# Substitutions in a minibinder against an Acinetobacter nucleotidyltransferase domain protein

The binder covered a surface formed by a helical stretch rich in aromatic side chains and a neighbouring strand, with acidic and amide groups set among the hydrophobic ones. This surface belonged to a nucleotidyltransferase domain-containing protein from Acinetobacter, and the sequence used may represent only one domain.

Target sequence: MLEFNNLYKEFKILKIDCHIYLFGSYLYNKNWADLDVLIIYKDYEDISMIKKVFSQNLLNTPLDLNFMTEEEEIFYNFINQTNAQQIFPKDIY

Starting minibinder, 94 residues: SAREELAELVDELQEAVDELQEAKENDPEAVDEAVEEIEEALEEIVDFMEENGMNATHVKKAADKFAEDVSDGAPLDHLARFARFEIKILRAQQ

Here is the predicted structure of the unmutated complex.
Amino acid sequence: MLEFNNLYKEFKILKIDCHIYLFGSYLYNKNWADLDVLIIYKDYEDISMIKKVFSQNLLNTPLDLNFMTEEEEIFYNFINQTNAQQIFPKDIY
Amino acid sequence: SAREELAELVDELQEAVDELQEAKENDPEAVDEAVEEIEEALEEIVDFMEENGMNATHVKKAADKFAEDVSDGAPLDHLARFARFEIKILRAQQ
Repeated sequence: MLEFNNLYKEFKILKIDCHIYLFGSYLYNKNWADLDVLIIYKDYEDISMIKKVFSQNLLNTPLDLNFMTEEEEIFYNFINQTNAQQIFPKDIY
Repeated sequence: SAREELAELVDELQEAVDELQEAKENDPEAVDEAVEEIEEALEEIVDFMEENGMNATHVKKAADKFAEDVSDGAPLDHLARFARFEIKILRAQQ
């Protein structure tokens, strides 16, 4: 099971405003091949840094990073259609 | 199984999207055919899902939107990106 704590810390330090979800085989199959990630970004300029944070913190993991704006996600209904699970930010009540 | 057949149809859609990218870069005369192949692959998926009692509502909406965007002259990068997201949705539903 992958751990994302360092990735969360870097996003907070860098003040990157994004929402990150996992979808695909990682959620359902112990023998997953790629980590499928949806990133909903607010600022286009953050994309290169988000890619860098992922690659530096998940060195041996094949990554499939998918970037959408909020408007694009609403159009595709991607989160619901893929049953994606949020990993950042986490709502704590 | 129907799930395996759907996965093969989604693979065919992926191949059609790859052909559009190849045509855009290396053979502009093949672009219209590649776009038509994507439209046909989406419709095959819709038809297959409907015939097998699967919920085709989303992919049918996606097929209609793709055709509308083609008719409106959307950029090729937009069309390819749209189709790639639909492929990811279909595969995640497997």

All structures were computed, and every outcome reflects a prediction about the interface rather than a measured affinity.

In the starting model, the binder met the target through His58 and Lys65 on helix 3, Arg81, Phe82, Phe85, Lys88 and Ile89 on helix 4, and Ala92 and Gln93 in the C-terminal tail. Each variant was built on the best design so far, called the incumbent, and compared with it.

## R81D/F85Y

On helix 4, binder Arg81 formed a salt bridge with target Glu72 and a hydrogen bond to the backbone of target Phe67. Binder Phe85 lay against target Asn66, Met68 and Tyr76. Introducing R81D/F85Y greatly decreased predicted affinity, and the starting design was kept.

No reliable binding geometry emerged. Aspartate would put a negative charge near target Glu72, and tyrosine might bury a hydroxyl, so either could have been responsible.

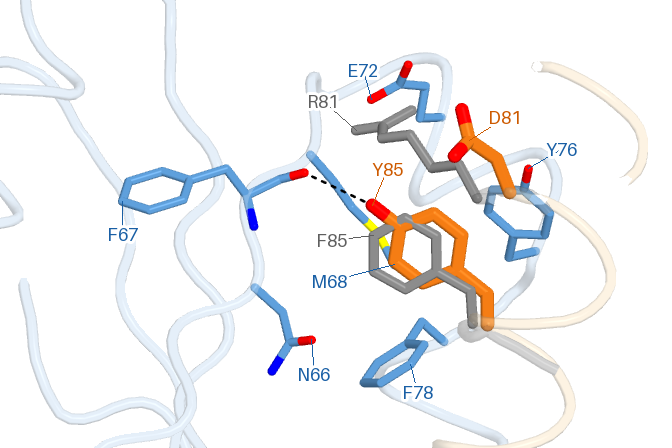
R81D/F85Y near target Phe67, Met68, Glu72 and Tyr76, with old side chains in gray, new ones in orange and target residues in blue. These views use one predicted model apiece and draw its polar contacts as dashes; some don't hold up in repeat predictions, and the text doesn't count them.

## H58R/Q93L

Binder His58 hydrogen-bonded to the backbone of target Tyr76 and rested on target Gln81, whose backbone and side chain also bonded with binder Gln93. With H58R/Q93L, predicted binding went down, and the pair was dropped.

Arg58 hydrogen-bonded to target Gln81 but not Tyr76, while Leu93 only grazed Gln81. Binder Ile89 traded target Thr82 for Tyr76. The lost hydrogen bonds probably outweighed the gains, as a leucine side chain cannot replace the polar contacts of an amide.

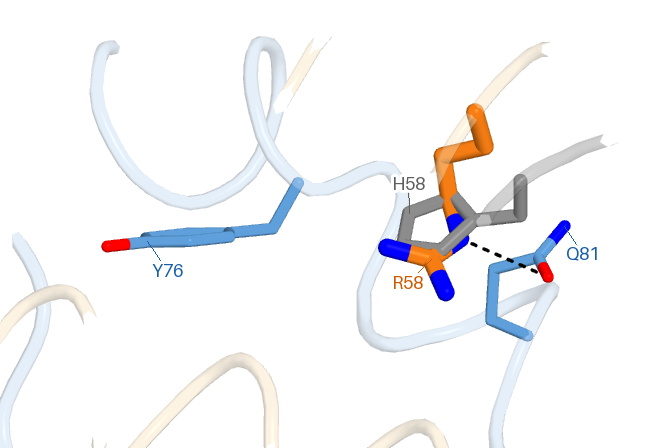
H58R beside target Tyr76 and Gln81.

## K61F/R81Y

Binder Lys61, on helix 3, only brushed target Phe75, whereas Arg81 held target Glu72 and Phe67. The binder bearing K61F/R81Y was predicted to underperform the incumbent by a wide margin and was discarded.

It could not be placed on the target with confidence. Loss of the arginine's charge was a plausible cause, although the effect of Phe61 was not separated from it.

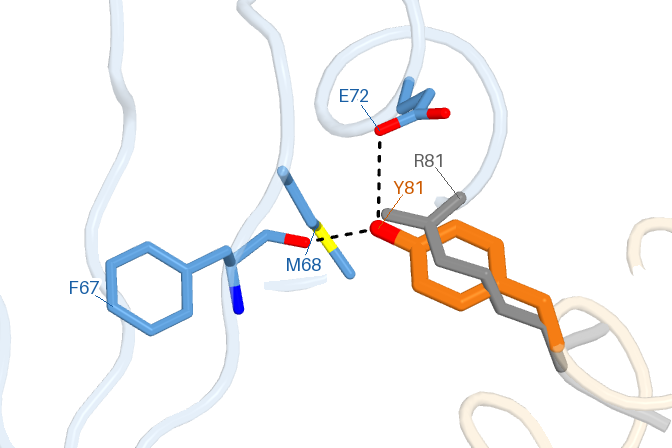
R81Y with target Phe67, Met68 and Glu72.

## K65L

Binder Lys65, further along helix 3, leaned on target Phe75. When the binder took on K65L, its modelled engagement with the target was roughly preserved, and the incumbent kept its lysine.

Leu65 met the same ring. This suggested that the contact depended on aliphatic carbons, which both residues supply, more than on charge.

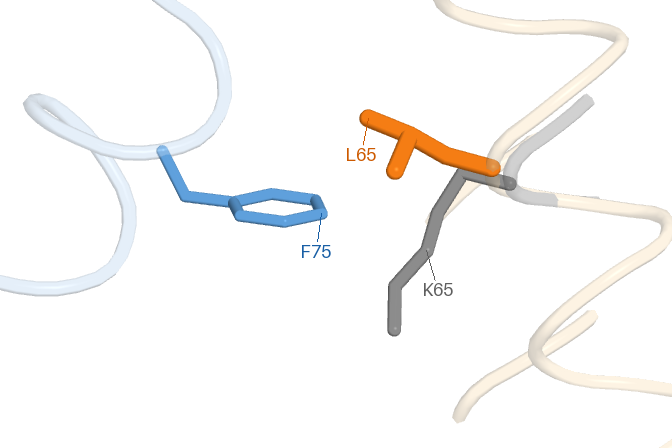
K65L next to target Phe75.

## I89L/Q93W

Near the end of helix 4, binder Ile89 sat against target Phe78, Gln81 and Thr82, and binder Gln93 hydrogen-bonded to that same glutamine. Introducing I89L/Q93W sharply decreased computed affinity, so neither substitution was retained.

The model gave no dependable complex. Leucine's different branching may have fitted poorly, or tryptophan may have been too bulky for a site that had held an amide.

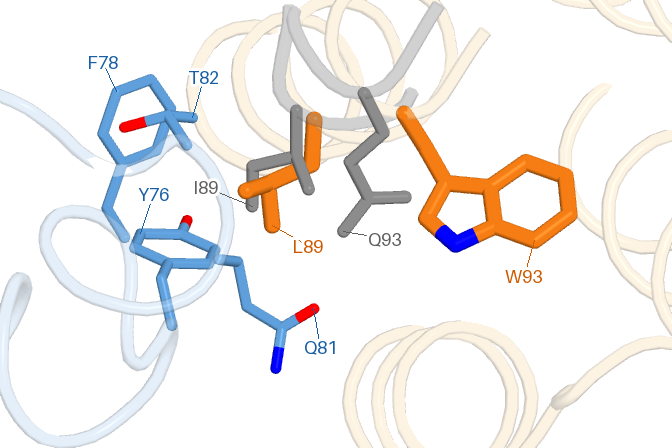
I89L/Q93W among target Tyr76, Phe78, Gln81 and Thr82.

## R81A/K88Y

Binder Lys88, on helix 4, formed a salt bridge with target Asp64, hydrogen-bonded to Asn66 and lay along Phe78. Binder Arg81 paired with target Glu72. For R81A/K88Y, predicted binding fell steeply, and the incumbent stood.

The binding mode was unresolved. Both substitutions removed a positive charge facing a target carboxylate, which probably left helix 4 poorly anchored.

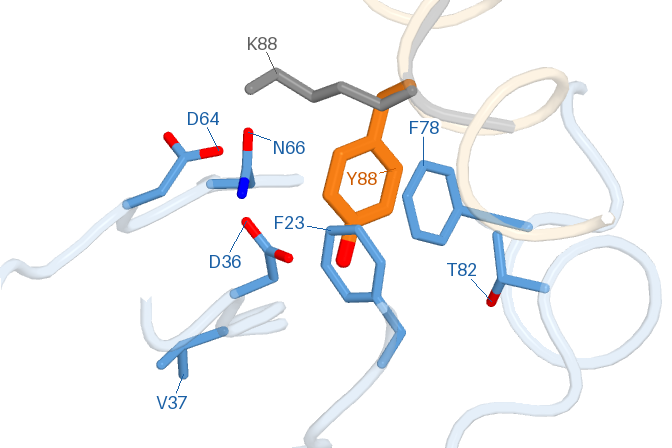
K88Y laid onto the incumbent's pose, near target Phe23, Asp64, Asn66 and Phe78.

## R81Q/K88F

The same binder residues, the partners of target Glu72 and Asp64, became glutamine and phenylalanine. The binder bearing R81Q/K88F fell far short of the incumbent in the prediction and was set aside.

Again, no trustworthy arrangement was found. Glutamine can donate hydrogen bonds and phenylalanine can pack against rings, but neither forms a salt bridge, consistent with a need for charge at one or both positions.

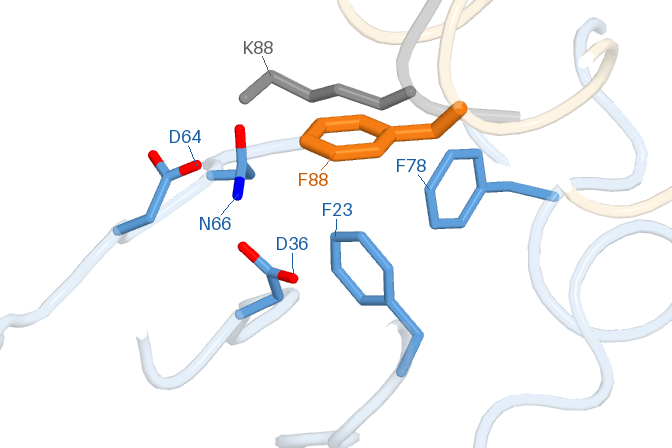
K88F with target Phe23, Asp64, Asn66 and Phe78.

## H58W/K61R

On helix 3, binder His58 contacted target Gln81 and the Tyr76 backbone, while Lys61 scarcely reached target Phe75. When the binder took on H58W/K61R, its predicted engagement was enhanced, and this variant became the incumbent.

Trp58 gave up the backbone hydrogen bond but covered target Asn77 and Gln81. Arg61 settled against target Phe75, and binder Ile89 gained contact with target Tyr76. The broad indole and flat guanidinium groups probably improved packing, though neither could be credited alone.

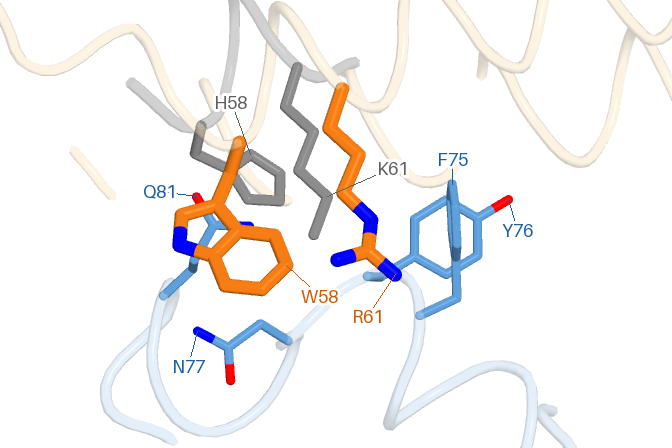
H58W/K61R alongside target Phe75, Tyr76, Asn77 and Gln81.

## A92N

In the binder's tail, Ala92 touched target Thr82. Introducing A92N increased predicted affinity, and it was carried forward with Trp58 and Arg61.

Asn92 lay against target Phe23 instead. Binder Gln94 now contacted target Tyr28 and Thr82 and made a backbone-to-backbone hydrogen bond with Gln81, while binder Ile89 lost its contact with Thr82. The gain belonged to this single substitution, but it may have arisen largely from repositioning the tail.

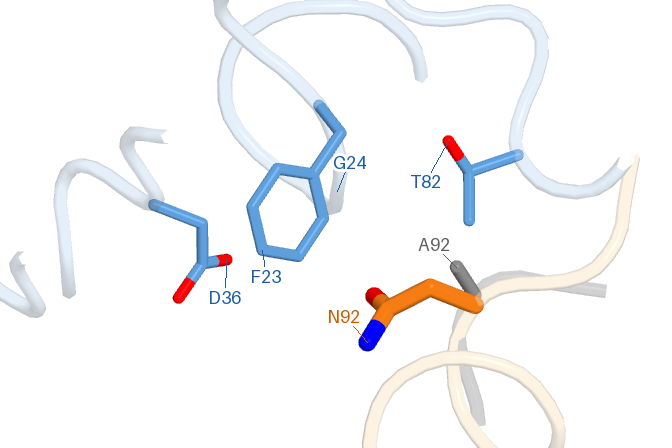
A92N near target Phe23, Gly24, Asp36 and Thr82.

## W58R/K60F

Binder Trp58 covered target Asn77 and Gln81, whereas nearby Lys60 had no consistent target contact. With W58R/K60F, expected binding dropped substantially, and the incumbent was unchanged.

The variant had no well-defined position on the target. Because only Trp58 had been in steady contact, loss of its indole was the likelier cause, although Phe60 might have affected the binder itself.

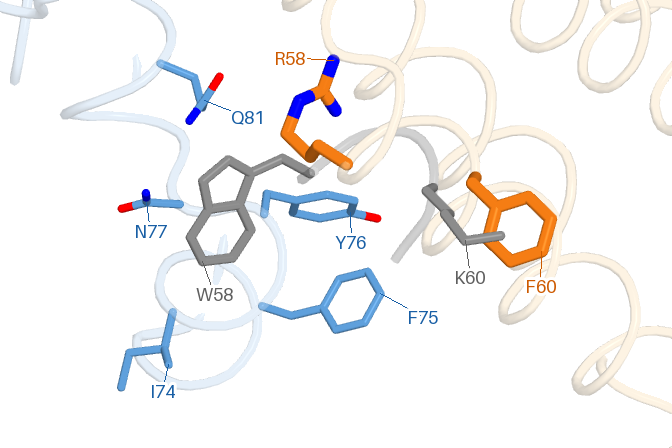
W58R/K60F with target Ile74, Phe75, Tyr76, Asn77 and Gln81.

## F82Y/E86Q

On helix 4, binder Phe82 nestled against target Phe75 and Tyr76, and Glu86 made only marginal contact with Tyr76. The binder bearing F82Y/E86Q was predicted to outperform the incumbent and replaced it.

Tyr82 hydrogen-bonded to target Glu72 and packed against Glu72 and Tyr76. Binder Ala62 gained contact with target Tyr76, and binder Phe85 with Glu72. Gln86 remained peripheral. The new hydroxyl offered the most direct explanation, but removing a negative charge near an acidic target site may also have helped.

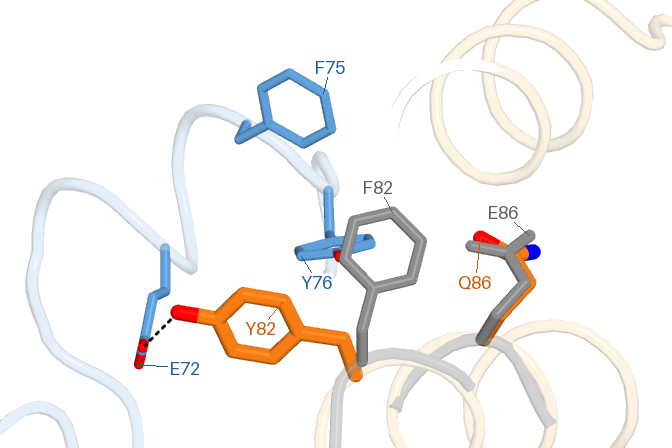
F82Y/E86Q beside target Glu72, Phe75 and Tyr76.

## R61Y/I89N

Binder Arg61 rested on target Phe75, and Ile89 sat among target Tyr76, Phe78 and Gln81. When the binder took on R61Y/I89N, its computed engagement was severely impaired, and the pair was rejected.

No new contacts could be assigned reliably. Placing a polar amide where isoleucine had met aromatic rings was probably costly, while the part played by Tyr61 remained unknown.

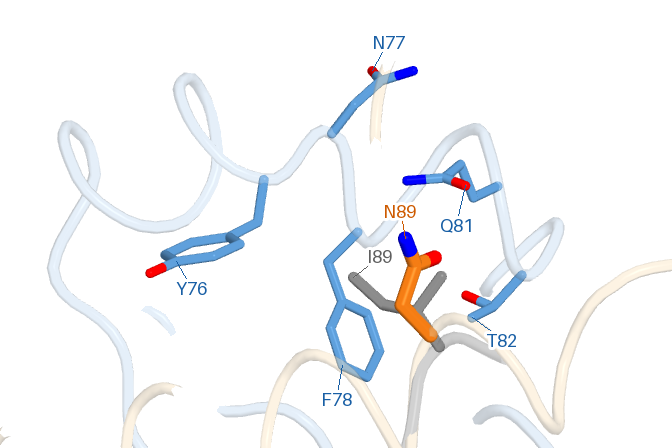
I89N laid onto the incumbent's pose, among target Tyr76, Phe78, Gln81 and Thr82.

## Y82F/K88I

Binder Tyr82 hydrogen-bonded to target Glu72, while Lys88 paired with target Asp64 and lay along Phe78. Introducing Y82F/K88I decreased modelled affinity, so tyrosine and lysine stayed.

Phe82 returned to target Phe75 and Tyr76, and Ile88 contacted target Phe23 and Phe78. Binder Ala62 and Phe85 lost their recently gained contacts, although binder Gln86 now rested on target Tyr76. The added packing apparently did not repay the loss of polar bonds to the carboxylates.

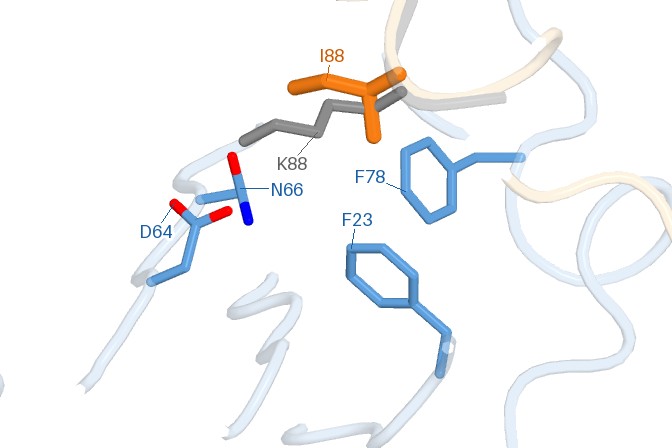
K88I near target Phe23, Asp64, Asn66 and Phe78.

## F85R/Q94H

Binder Phe85 lay against target Met68, Glu72 and Tyr76. The terminal Gln94 touched target Tyr28, Thr82 and Asn83 and bonded through its backbone to Gln81. For F85R/Q94H, predicted binding went far down, and the variant was not kept.

Arg85 took over the bonds to target Glu72 and the Phe67 backbone, and binder Arg81 lost them. His94 kept the backbone bond and target Tyr28 but lost Thr82 and Asn83, and binder Ala62 parted from target Tyr76. The added arginine seemed to compete with the existing one, sacrificing an aromatic ring for no net polar gain, though His94 may have shared the cost.

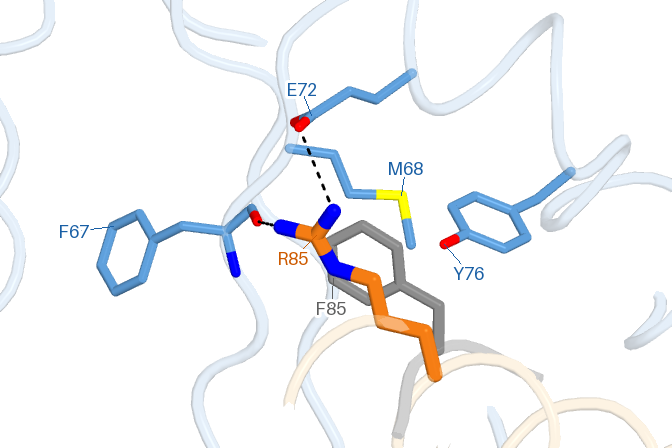
F85R with target Phe67, Met68, Glu72 and Tyr76.

## R61F/R81Y

Aromatic residues replaced binder Arg61, which lay on target Phe75, and Arg81, which bonded to target Glu72 and Phe67. The binder bearing R61F/R81Y greatly underperformed the incumbent in the prediction and was dropped.

No credible docking resulted. Every variant lacking Arg81 had fared this way, which pointed to a need for its charge and reach, although it was never substituted alone.

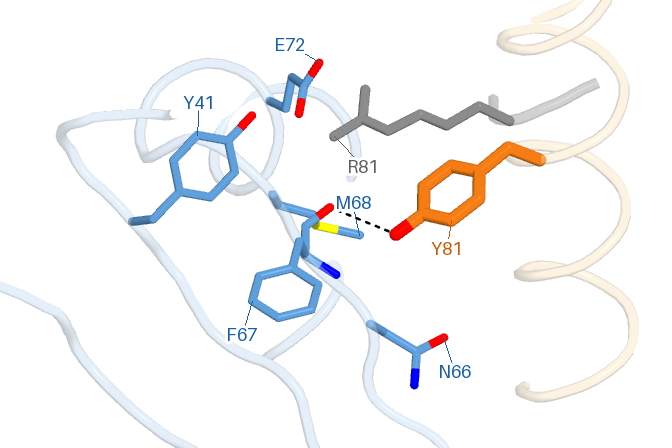
R81Y near target Tyr41, Asn66, Phe67, Met68 and Glu72.

## A62V/Q94A

Binder Ala62, on helix 3, touched target Tyr76, and Gln94 spread across target Tyr28, Thr82 and Asn83. When the binder took on A62V/Q94A, its predicted engagement was impaired, and the incumbent remained.

Ala94 kept the backbone bond to target Gln81 and contact with Asn83, but lost Tyr28 and Thr82. Val62 reached target Phe75 as well as Tyr76, while binder Tyr82 and Phe85 lost contact with target Glu72. Valine may have crowded this region, and the shorter terminal side chain may have added to the penalty.

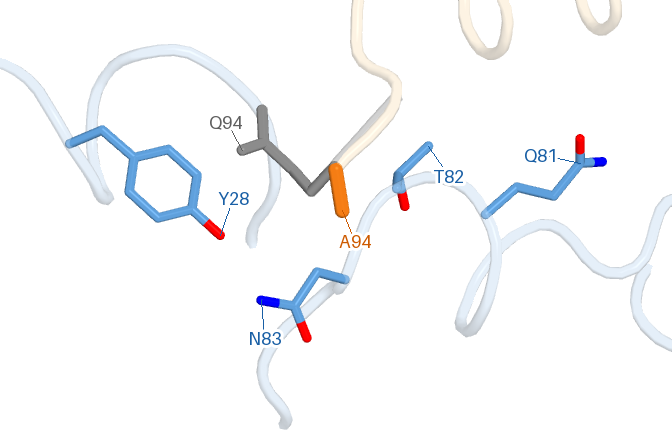
Q94A beside target Tyr28, Gln81, Thr82 and Asn83.

## W58R/F85L

Binder Trp58 lay over target Asn77 and Gln81, and Phe85 over target Met68, Glu72 and Tyr76. Introducing W58R/F85L greatly decreased expected affinity, and neither substitution was adopted.

The modelled complex was too uncertain to explain the result. Loss of flat aromatic surface from both helices was a reasonable inference, but the individual effects could not be distinguished.

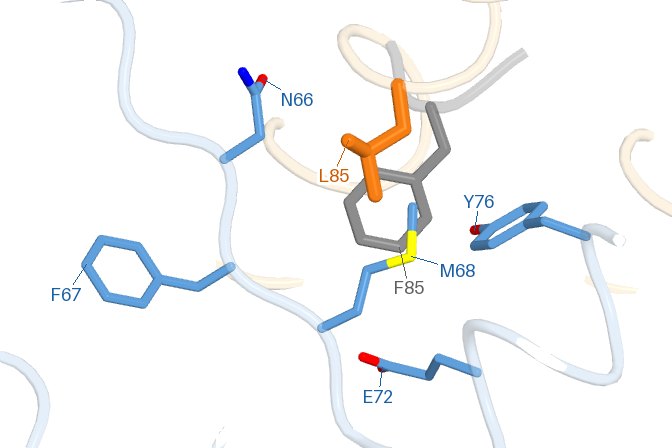
F85L among target Asn66, Phe67, Met68, Glu72 and Tyr76.

## The resulting design and the target's preferences

The best design carried H58W/K61R/F82Y/E86Q/A92N. It was predicted to bind far better than the starting design, and its interface was modelled with confidence.

Final sequence: SAREELAELVDELQEAVDELQEAKENDPEAVDEAVEEIEEALEEIVDFMEENGMNATWVKRAADKFAEDVSDGAPLDHLARYARFQIKILRNQQ

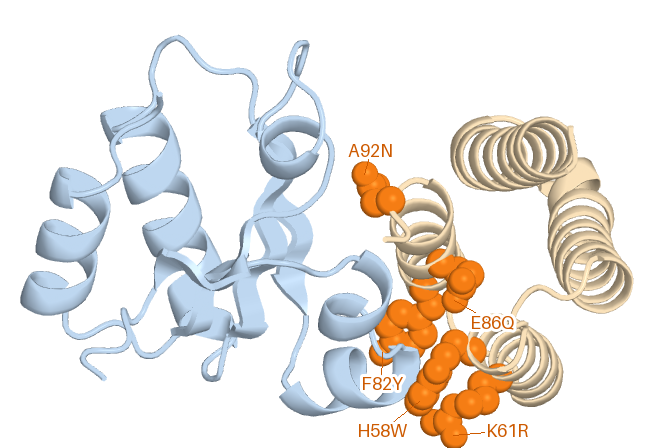
The whole final complex, with the target in pale blue, the binder in pale orange and side chains that differ from the start as orange spheres.

The predictions favored a helix 4 that combined hydrophobic packing with partners for the target's acids. Binder Phe85 and Ile89 together covered target Met68, Tyr76 and Phe78. They were flanked by long cationic side chains, Arg81 for target Glu72 and the Phe67 backbone, and Lys88 for target Asp64. Binder Tyr82 supplied both a ring for target Tyr76 and a hydroxyl for Glu72.

On helix 3, the favored combination was a large aromatic at 58, arginine at 61 and a small residue at 62, while position 65 accepted lysine or leucine. In the tail, the models preferred amides at 92, 93 and 94, reaching target Phe23, Gln81 and Tyr28, respectively.

The predictions disfavored variants that removed the charge at binder position 81 or 88, replaced Phe85, Ile89 or either tail glutamine, or placed arginine at 58 or an aromatic at 61. Only A92N and K65L were tested alone, so the other preferences were inferred from paired substitutions and their modelled contacts.